# Antibody variants against the chaperone SycN

The target is SycN, a type III secretion chaperone from Pseudomonas.

Target sequence: MDWVELAVAQFCQDLRVSVPAPLARVVQLDFEDSGTLQLERHGEQLSLWLACDLAWHQAYRGTLRALRLCHARAAGSLPLRCAWSGESRLLLCITLEARQVGMPTLHQALQALRSARSEVLAA

Starting antibody Fv, numbered sequentially along each chain: VH: EVQLVQSGAEVKKPGSSVKVSCKASGGNFSFSNFSWVRQAPGQGLEWMGGIIIFLDATNYAQKFQGRVTITADESTSTAYMELSSLRSEDTAVYYCARSLFLSSLLESWGQGTLVTVSS VL: NFMLTQPHSVSESPGKTVTISCTRSSGSIGRISIYWYQQRPGSAPTTVIYRGGKQPSGVPDRFSGSIDSSSNSASLTISGLKTEDEADYYCQSSEDSSGILVFGGGTKLTVL

Predicted complex (target, then binder):
């Protein structure tokens, strides 16, 4: 088990989620209150994803809020990206370099995603 | 609304393979996950495997590992499931079902494809 | 690796309330989404409960879902039972962190 896998496993345990061995390339946590958090390892990077499910009449304001957040957070250690996937959904993503992955940075990334999601849903 | 239309019923000999198609219309195919779920006569639902289109990532139930292959073609918005080394126990209705990317909810289901394996 | 256990069958009279349980064999059910599907004979399944106890458009409000952490189970409750509710019901969850989906064994609801 490499140190990225160990960090992800520890992170899942902190969230009180079972961790099967070996850890899959795509880790998915279906939370009742926060939606689905997905962690995906691709080469030397780890991406964390959350979705925002918007009512159709909120899609415009929610999208504008997401674009503003991504602009404000384009620089720094946890750059936020967004995508419109259709079907009244916005996707939020933070990508970490593998060498920076640790349990504290995973929690920081999750908090940043949850905060952004709350702002988008409140728009 | 996403609609899933599957290929027609098939009759197969033991030892052969079957490939079932699932054409999606509506929604965003790239931001979709597709699952294959089978149901033998009088039995419950059994998840076989799935694909996350955006990541080109497949996952299979252990029971089917090595016999099932799930693929997709974005240009035709079609997912496929191929089951090899068919046995009489594989006689079942095979469903495709679609989830949104970042979701485990099987929100849209195809009509099902009956595969009959008989000698 | 875990199983979702459902009673094989339940029955109840029209107008009454029925509860179908879905018990997780290992690991906590508490924070994990459980989905419920209805399957009438000869038809594909349809969703009746999704995350947060929400229902798709067209599903009556008399269908509700709940989680009981103390028994490590989820429940589907159908109040004001109607004859058209007679069907098979399945719970479904994902295996923690793996993305593998797990169905319960199914419950045949008979409305007498």
């Amino acid at each position: 088990m490499d140190w990225v896998e160990l960090a992800v496993a520890q992170f899942c345990q902190d969230l009180r989620v079972s961790v099967p061995a070996p850890l899959a390339r795509v880790v998915q946590l279906d939370f009742e209150d926060s939606g689905t958090l997905q962690l995906e390892r691709h080469g030397e990077q780890l991406s964390l994803w959350l979705a925002c499910d918007l009512a159709w009449h909120q899609a415009y304001r929610g999208t504008l809020r997401a674009l503003r957040l991504c602009h404000a957070r384009a620089a720094g250690s946890l750059p936020l990206r967004c995508a419109w996937s259709g079907e009244s959904r916005l996707l939020l993503c933070i990508t970490l370099e593998a060498r920076q992955v640790g349990m504290p940075t995973l929690h920081q990334a999750l908090q940043a995603l949850r905060s952004a999601r709350s702002e988008v849903l409140a728009a | 609304e996403v609609q899933l239309v599957q290929s027609g019923a098939e009759v197969k000999k033991p030892g052969s393979s079957v490939k079932v198609s699932c054409k999606a219309s509506g929604g965003n195919f790239s931001f979709s996950n597709f699952s294959w779920v089978r149901q033998a006569p009088g039995q419950g639902l059994e998840w076989m495997g799935g694909i996350i289109i955006f990541l080109d990532a497949t996952n299979y139930a252990q029971k089917f590992q090595g016999r099932v292959t799930i693929t997709a073609d974005e240009s035709t918005s079609t997912a496929y499931m191929e089951l090899s080394s068919l046995r009489s126990e594989d006689t079942a209705v095979y469903y495709c079902a679609r989830s949104l990317f970042l979701s485990s909810l099987l929100e849209s289901w195809g009509q099902g494809t009956l595969v009959t394996v008989s000698s | 690796n875990f199983m979702l256990t459902q009673p094989h069958s339940v029955s109840e009279s029209p107008g009454k309330t029925v509860t179908i349980s879905c018990t997780r064999s290992s690991g906590s059910i508490g924070r994990i989404s459980i989905y419920w599907y209805q399957q009438r004979p000869g038809s594909a399944p349809t969703t009746v409960i999704y995350r947060g106890g929400k229902q798709p458009s067209g599903v009556p409000d008399r269908f509700s879902g709940s989680i009981d952490s103390s028994s490590n189970s989820a429940s589907l409750t159908i109040s004001g039972l109607k004859t058209e509710d007679e069907a098979d019901y399945y719970c479904q969850s994902s295996e923690d962190s793996s993305g593998i989906l797990v169905f319960g064994g199914g419950t045949k609801l008979t409305v007498l």

All structures and binding changes here are computational predictions, not experimental observations.

## Light-chain Glu95→Ser

Would light-chain Glu95→Ser tighten or loosen the grip on SycN?

Prediction: Neither, most likely. This CDR-L3 position makes no lasting target contact with either side chain, which may be why its charge is dispensable. The starting design remains the reference, the best so far, on which each variant is built and against which it is judged.

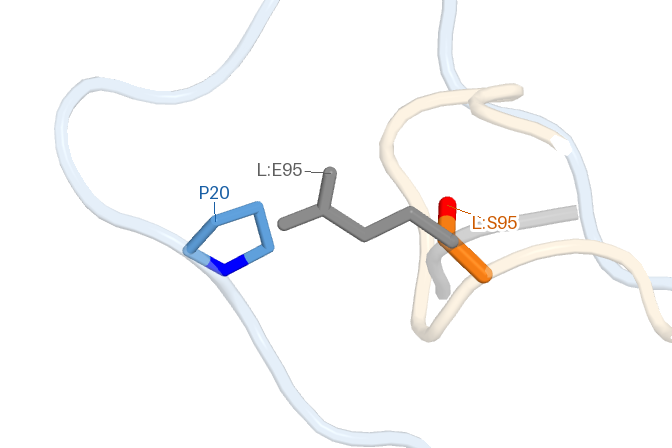
Light-chain Glu95→Ser with target Pro20, showing the old side chain in gray, the new in orange and the target in blue. These views use one predicted model apiece and draw its polar contacts as dashes; the description keeps to bonds found in a majority of the models.

## Heavy-chain Leu100→Gln

True or false: with heavy-chain Leu100→Gln, the antibody binds less well than the reference?

Prediction: False; it binds about as well. In CDR-H3, glutamine rests against target Glu87 and Arg89 just as leucine does, suggesting that a neutral polar side chain also fits. The reference keeps leucine.

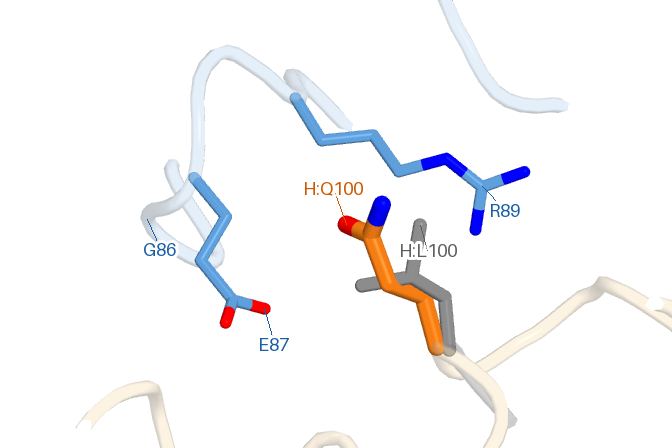
Heavy-chain Leu100→Gln with target Gly86, Glu87 and Arg89.

## Heavy-chain Ala57→Glu, light-chain Ile32→Lys and Asp96→Glu

Is binding increased, decreased or unchanged by these three substitutions?

Prediction: Essentially unchanged. Heavy-chain Glu57 forms a salt bridge with target Arg25, which alanine only grazes. Light-chain Glu96 trades contact with target Ser18 for Gln28 and Leu29, while light-chain position 32 stays peripheral. Backbone hydrogen bonds to target Arg89 and Asp30 disappear, perhaps offsetting the gains. The reference stands.

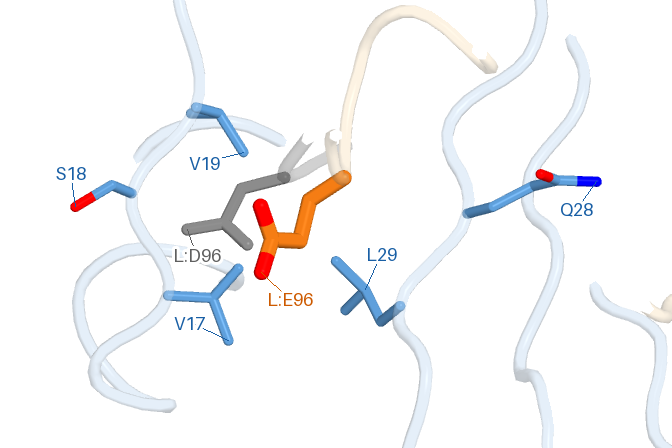
Light-chain Asp96→Glu with target Val17, Ser18, Gln28 and Leu29.

## Heavy-chain Leu100→Glu

How would you characterise the effect of heavy-chain Leu100→Glu?

Prediction: Unfavourable; binding suffers. Glutamate forms a salt bridge with target Arg89 but also brings negative charge near target Asp53 and Glu87. Since uncharged leucine and glutamine are both tolerated, repulsion is the likely cause. Leucine stays.

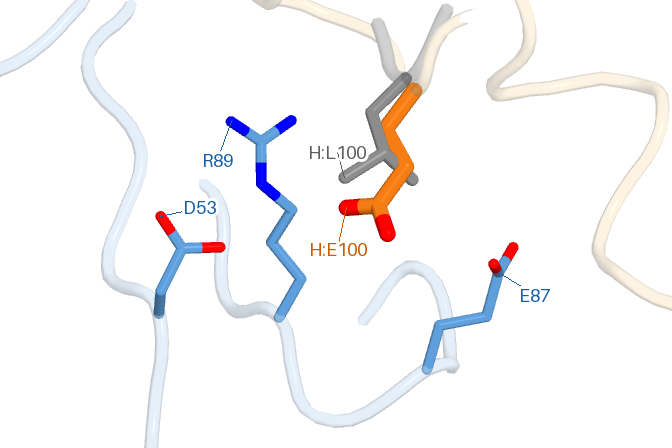
Heavy-chain Leu100→Glu with target Asp53, Glu87 and Arg89.

## Heavy-chain Leu102→Asp

Is binding diminished in the heavy-chain Leu102→Asp variant?

Prediction: Yes, greatly. This CDR-H3 leucine nestles against target strand residues Gln38, Trp49, Leu50 and Ala51, while its backbone hydrogen-bonds to Thr36 and Arg89. The variant cannot be placed reliably on SycN, so its contacts are unknown. Burying a charge against this largely nonpolar patch is probably costly, and the reference keeps leucine.

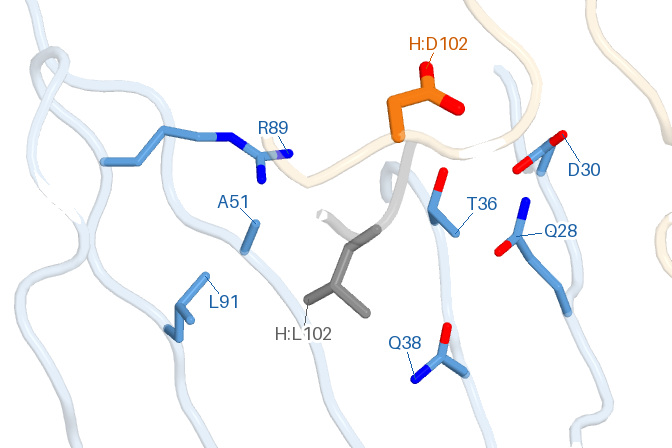
Heavy-chain Leu102→Asp laid onto the reference pose, with target Thr36, Gln38, Ala51 and Arg89.

## Heavy-chain Ser104→Asp

Does binding rise after heavy-chain Ser104→Asp?

Prediction: Yes, it rises. Serine at this CDR-H3 position hydrogen-bonds to target Gln28 and Asp30. Aspartate keeps the Gln28 bond but sits near the like charge of Asp30, and backbone hydrogen bonds are lost elsewhere. The contacts do not explain the gain. This variant becomes the reference.

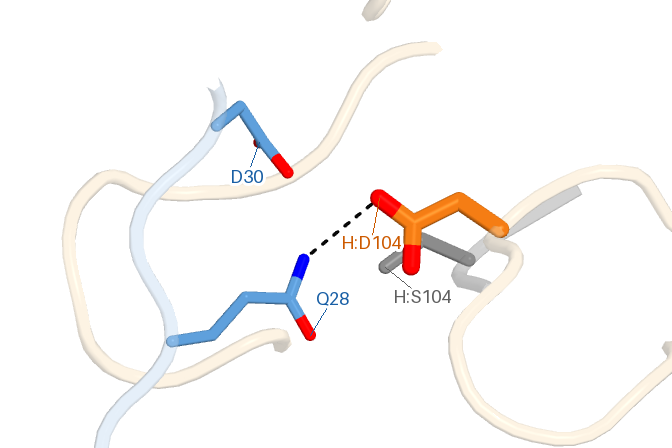
Heavy-chain Ser104→Asp with target Gln28 and Asp30.

## Heavy-chain Leu55→Phe

Would heavy-chain Leu55→Phe tighten or loosen the grip?

Prediction: Tighten it. In CDR-H2, phenylalanine preserves leucine's backbone hydrogen bond to target Arg25 and its contacts with Val26 and Glu40, and also reaches Gln38 and Trp49. The broad aromatic ring plausibly covers these strands more fully. Phe55 joins Asp104 in the reference heavy chain.

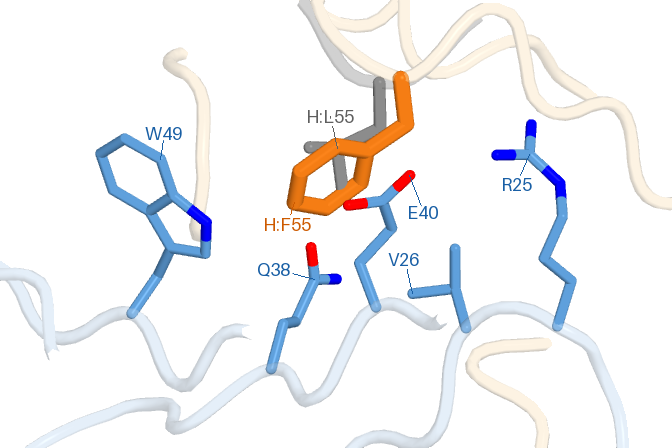
Heavy-chain Leu55→Phe with target Arg25, Val26, Gln38, Glu40 and Trp49.

## Heavy-chain Phe54→Met

True or false: with heavy-chain Phe54→Met, binding falls short of the reference?

Prediction: False; it holds about level. The CDR-H2 phenylalanine lies against target Trp49, whereas methionine only brushes it. Close aromatic contact from this position therefore seems optional. The reference is unchanged.

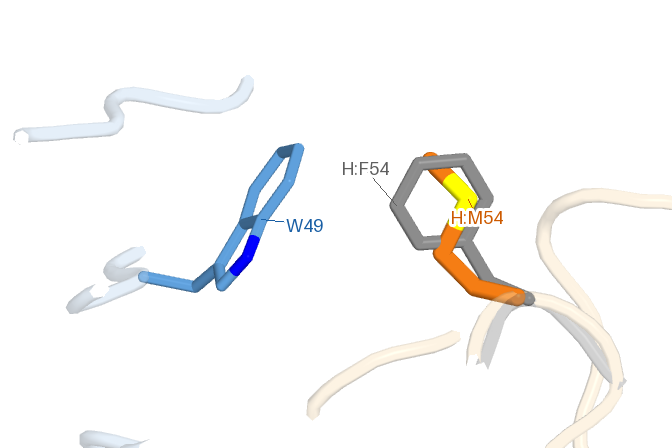
Heavy-chain Phe54→Met with target Trp49.

## Heavy-chain Ser30→Lys, light-chain Gly99→Val and Leu101→Arg

Would you class binding after these substitutions as increased, decreased or unchanged?

Prediction: Increased. In CDR-L3, Val99 supplies a side chain to lean on target Gln28, which glycine hardly reaches. The other two positions make no lasting target contact before or after. Elsewhere, heavy-chain Ile52 meets target Val26, heavy-chain Leu102 regains its backbone bond to target Arg89, and light-chain Arg31 forms a salt bridge with target Glu32. No single substitution can be credited, and all three enter the reference.

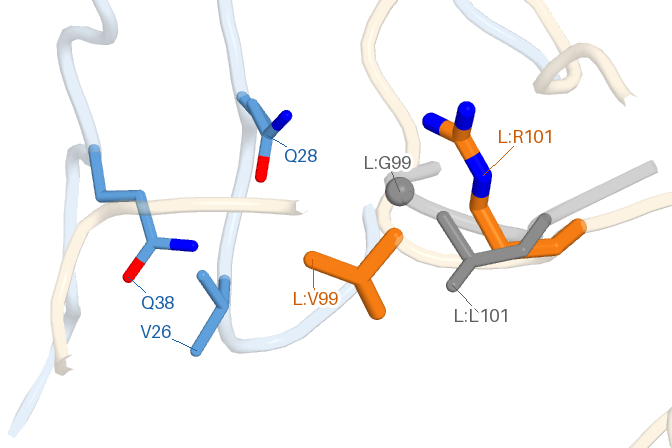
Light-chain Gly99→Val and Leu101→Arg with target Val26, Gln28 and Gln38.

## Heavy-chain Phe54→Arg, light-chain Glu95→Pro and Val99→Ile

How would you describe this combination's effect on binding?

Prediction: Neutral; binding is about the same. Heavy-chain Arg54 lies against target Trp49 as phenylalanine does, light-chain Ile99 maintains valine's contact with target Gln28, and light-chain position 95 still has no stable partner. This preserved packing may explain the tolerance. None is carried forward.

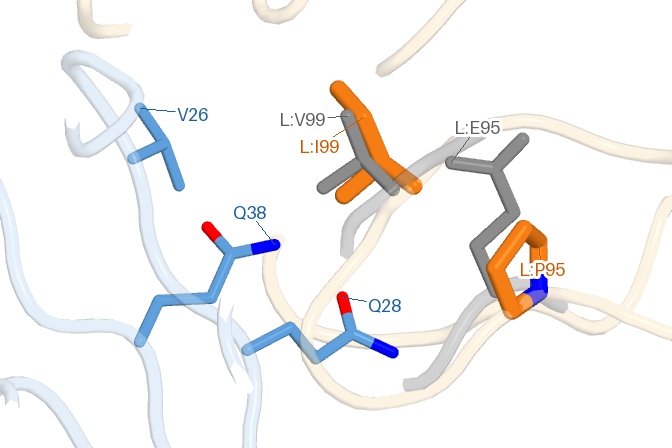
Light-chain Val99→Ile and Glu95→Pro with target Val26, Gln28 and Gln38.

## Light-chain Ile32→Arg, Ser97→Gly and Ser98→Thr

Is binding diminished in the variant with these light-chain substitutions?

Prediction: No, it stays about level. In CDR-L1, Arg32 keeps isoleucine's contacts with target Asp30, Phe31 and Glu32 and adds a hydrogen bond to the Asp30 backbone. In CDR-L3, Thr98 reaches target Pro20, while Gly97 retains the backbone bond to target Gln28. Hydrogen bonds to target Ser18 and the salt bridge to target Glu32 are lost, possibly cancelling the gains. The reference stands.

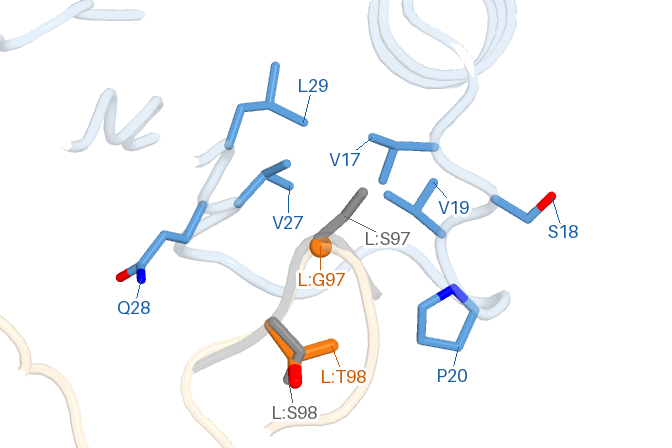
Light-chain Ser97→Gly and Ser98→Thr with target Ser18, Pro20 and Gln28.

## Heavy-chain Phe55→Leu

Does binding rise after heavy-chain Phe55→Leu?

Prediction: No, it stays roughly flat. Leucine gives up target Val26 and Gln38 but holds Arg25, Glu40 and, this time, Trp49. Phenylalanine's earlier predicted advantage may thus depend on its surroundings, since heavy-chain Ile52 now also covers target Val26. The reference keeps phenylalanine.

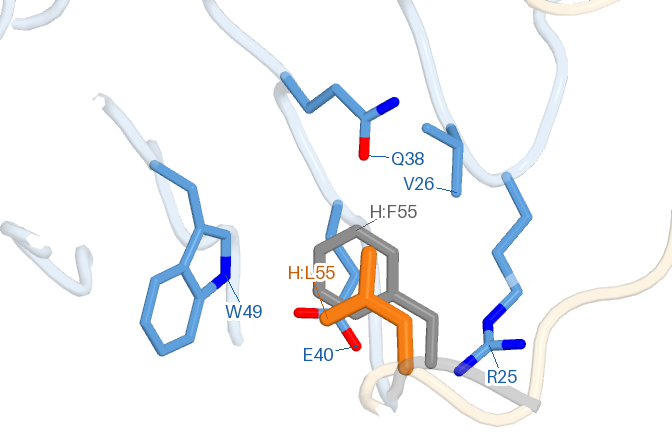
Heavy-chain Phe55→Leu with target Arg25, Val26, Gln38, Glu40 and Trp49.

## Heavy-chain Phe55→Asn, light-chain Arg51→Tyr and Ser98→Gly

Would these substitutions together tighten or loosen the grip?

Prediction: Loosen it. Heavy-chain Asn55 hydrogen-bonds to target Gln38 and Glu40 but loses Trp49. In CDR-L2, Tyr51 rests on target Glu32 and forfeits arginine's hydrogen bond to the target Phe31 backbone. Light-chain position 98 still only skims target Gln28. Reduced nonpolar contact may contribute, although the substitutions cannot be judged separately. The reference is retained.

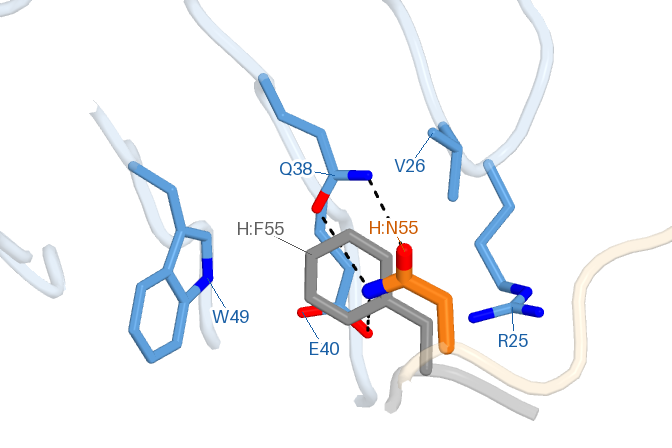
Heavy-chain Phe55→Asn with target Arg25, Val26, Gln38, Glu40 and Trp49.

## Heavy-chain Asp104→Asn, light-chain Ile32→Arg and Asp96→Glu

True or false: this variant no longer binds as well as the reference?

Prediction: False; it binds about equally well. Heavy-chain Asn104 removes the like charge beside target Asp30 but loses the hydrogen bond to Gln28. Light-chain Arg32 and Arg51 gain salt bridges to target Glu32 and Asp30 respectively, and light-chain Glu96 shifts its packing from target Ser18 to Val17. These changes appear to balance, and the reference stays.

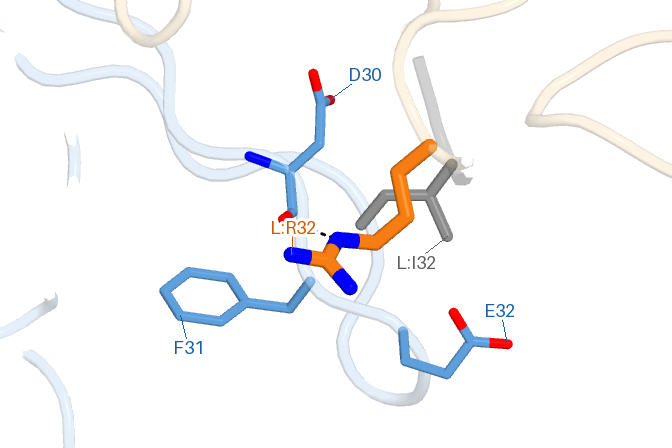
Light-chain Ile32→Arg with target Asp30, Phe31 and Glu32.

## What SycN wants from a binder

The best design in the series carries heavy-chain Ser30→Lys, Leu55→Phe and Ser104→Asp with light-chain Gly99→Val and Leu101→Arg. It is predicted to bind far better than the start, with a confidently modelled interface.

Final sequence: VH: EVQLVQSGAEVKKPGSSVKVSCKASGGNFKFSNFSWVRQAPGQGLEWMGGIIIFFDATNYAQKFQGRVTITADESTSTAYMELSSLRSEDTAVYYCARSLFLSDLLESWGQGTLVTVSS VL: NFMLTQPHSVSESPGKTVTISCTRSSGSIGRISIYWYQQRPGSAPTTVIYRGGKQPSGVPDRFSGSIDSSSNSASLTISGLKTEDEADYYCQSSEDSSVIRVFGGGTKLTVL

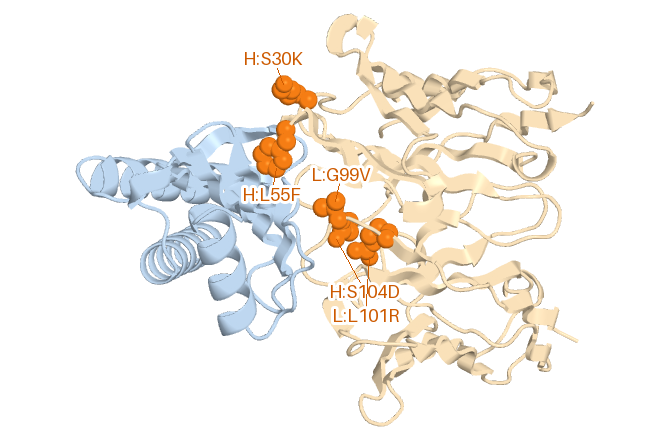
The whole final complex, with SycN pale blue, the antibody pale orange and side chains that differ from the start as orange spheres.

The predictions favor nonpolar coverage of the target strands around Val26, Gln38, Trp49 and Leu91, supplied by heavy-chain residues including Phe55, Phe101 and Leu102. Leucine at 102 has the strongest support. Heavy-chain position 55 suits a large hydrophobic side chain, with phenylalanine matching or beating leucine, while 54 is more permissive. Heavy-chain position 100 suits uncharged leucine or glutamine, and 104 favors aspartate over serine for reasons the contacts leave open.

On the light chain, the predictions support valine or isoleucine at 99 against target Gln28, though only in combination with other substitutions. Added salt bridges alone are no assurance of better predicted binding. The changes to avoid are glutamate at heavy-chain 100, the combination of heavy-chain Asn55 with light-chain Tyr51 and Gly98, and above all aspartate at heavy-chain 102.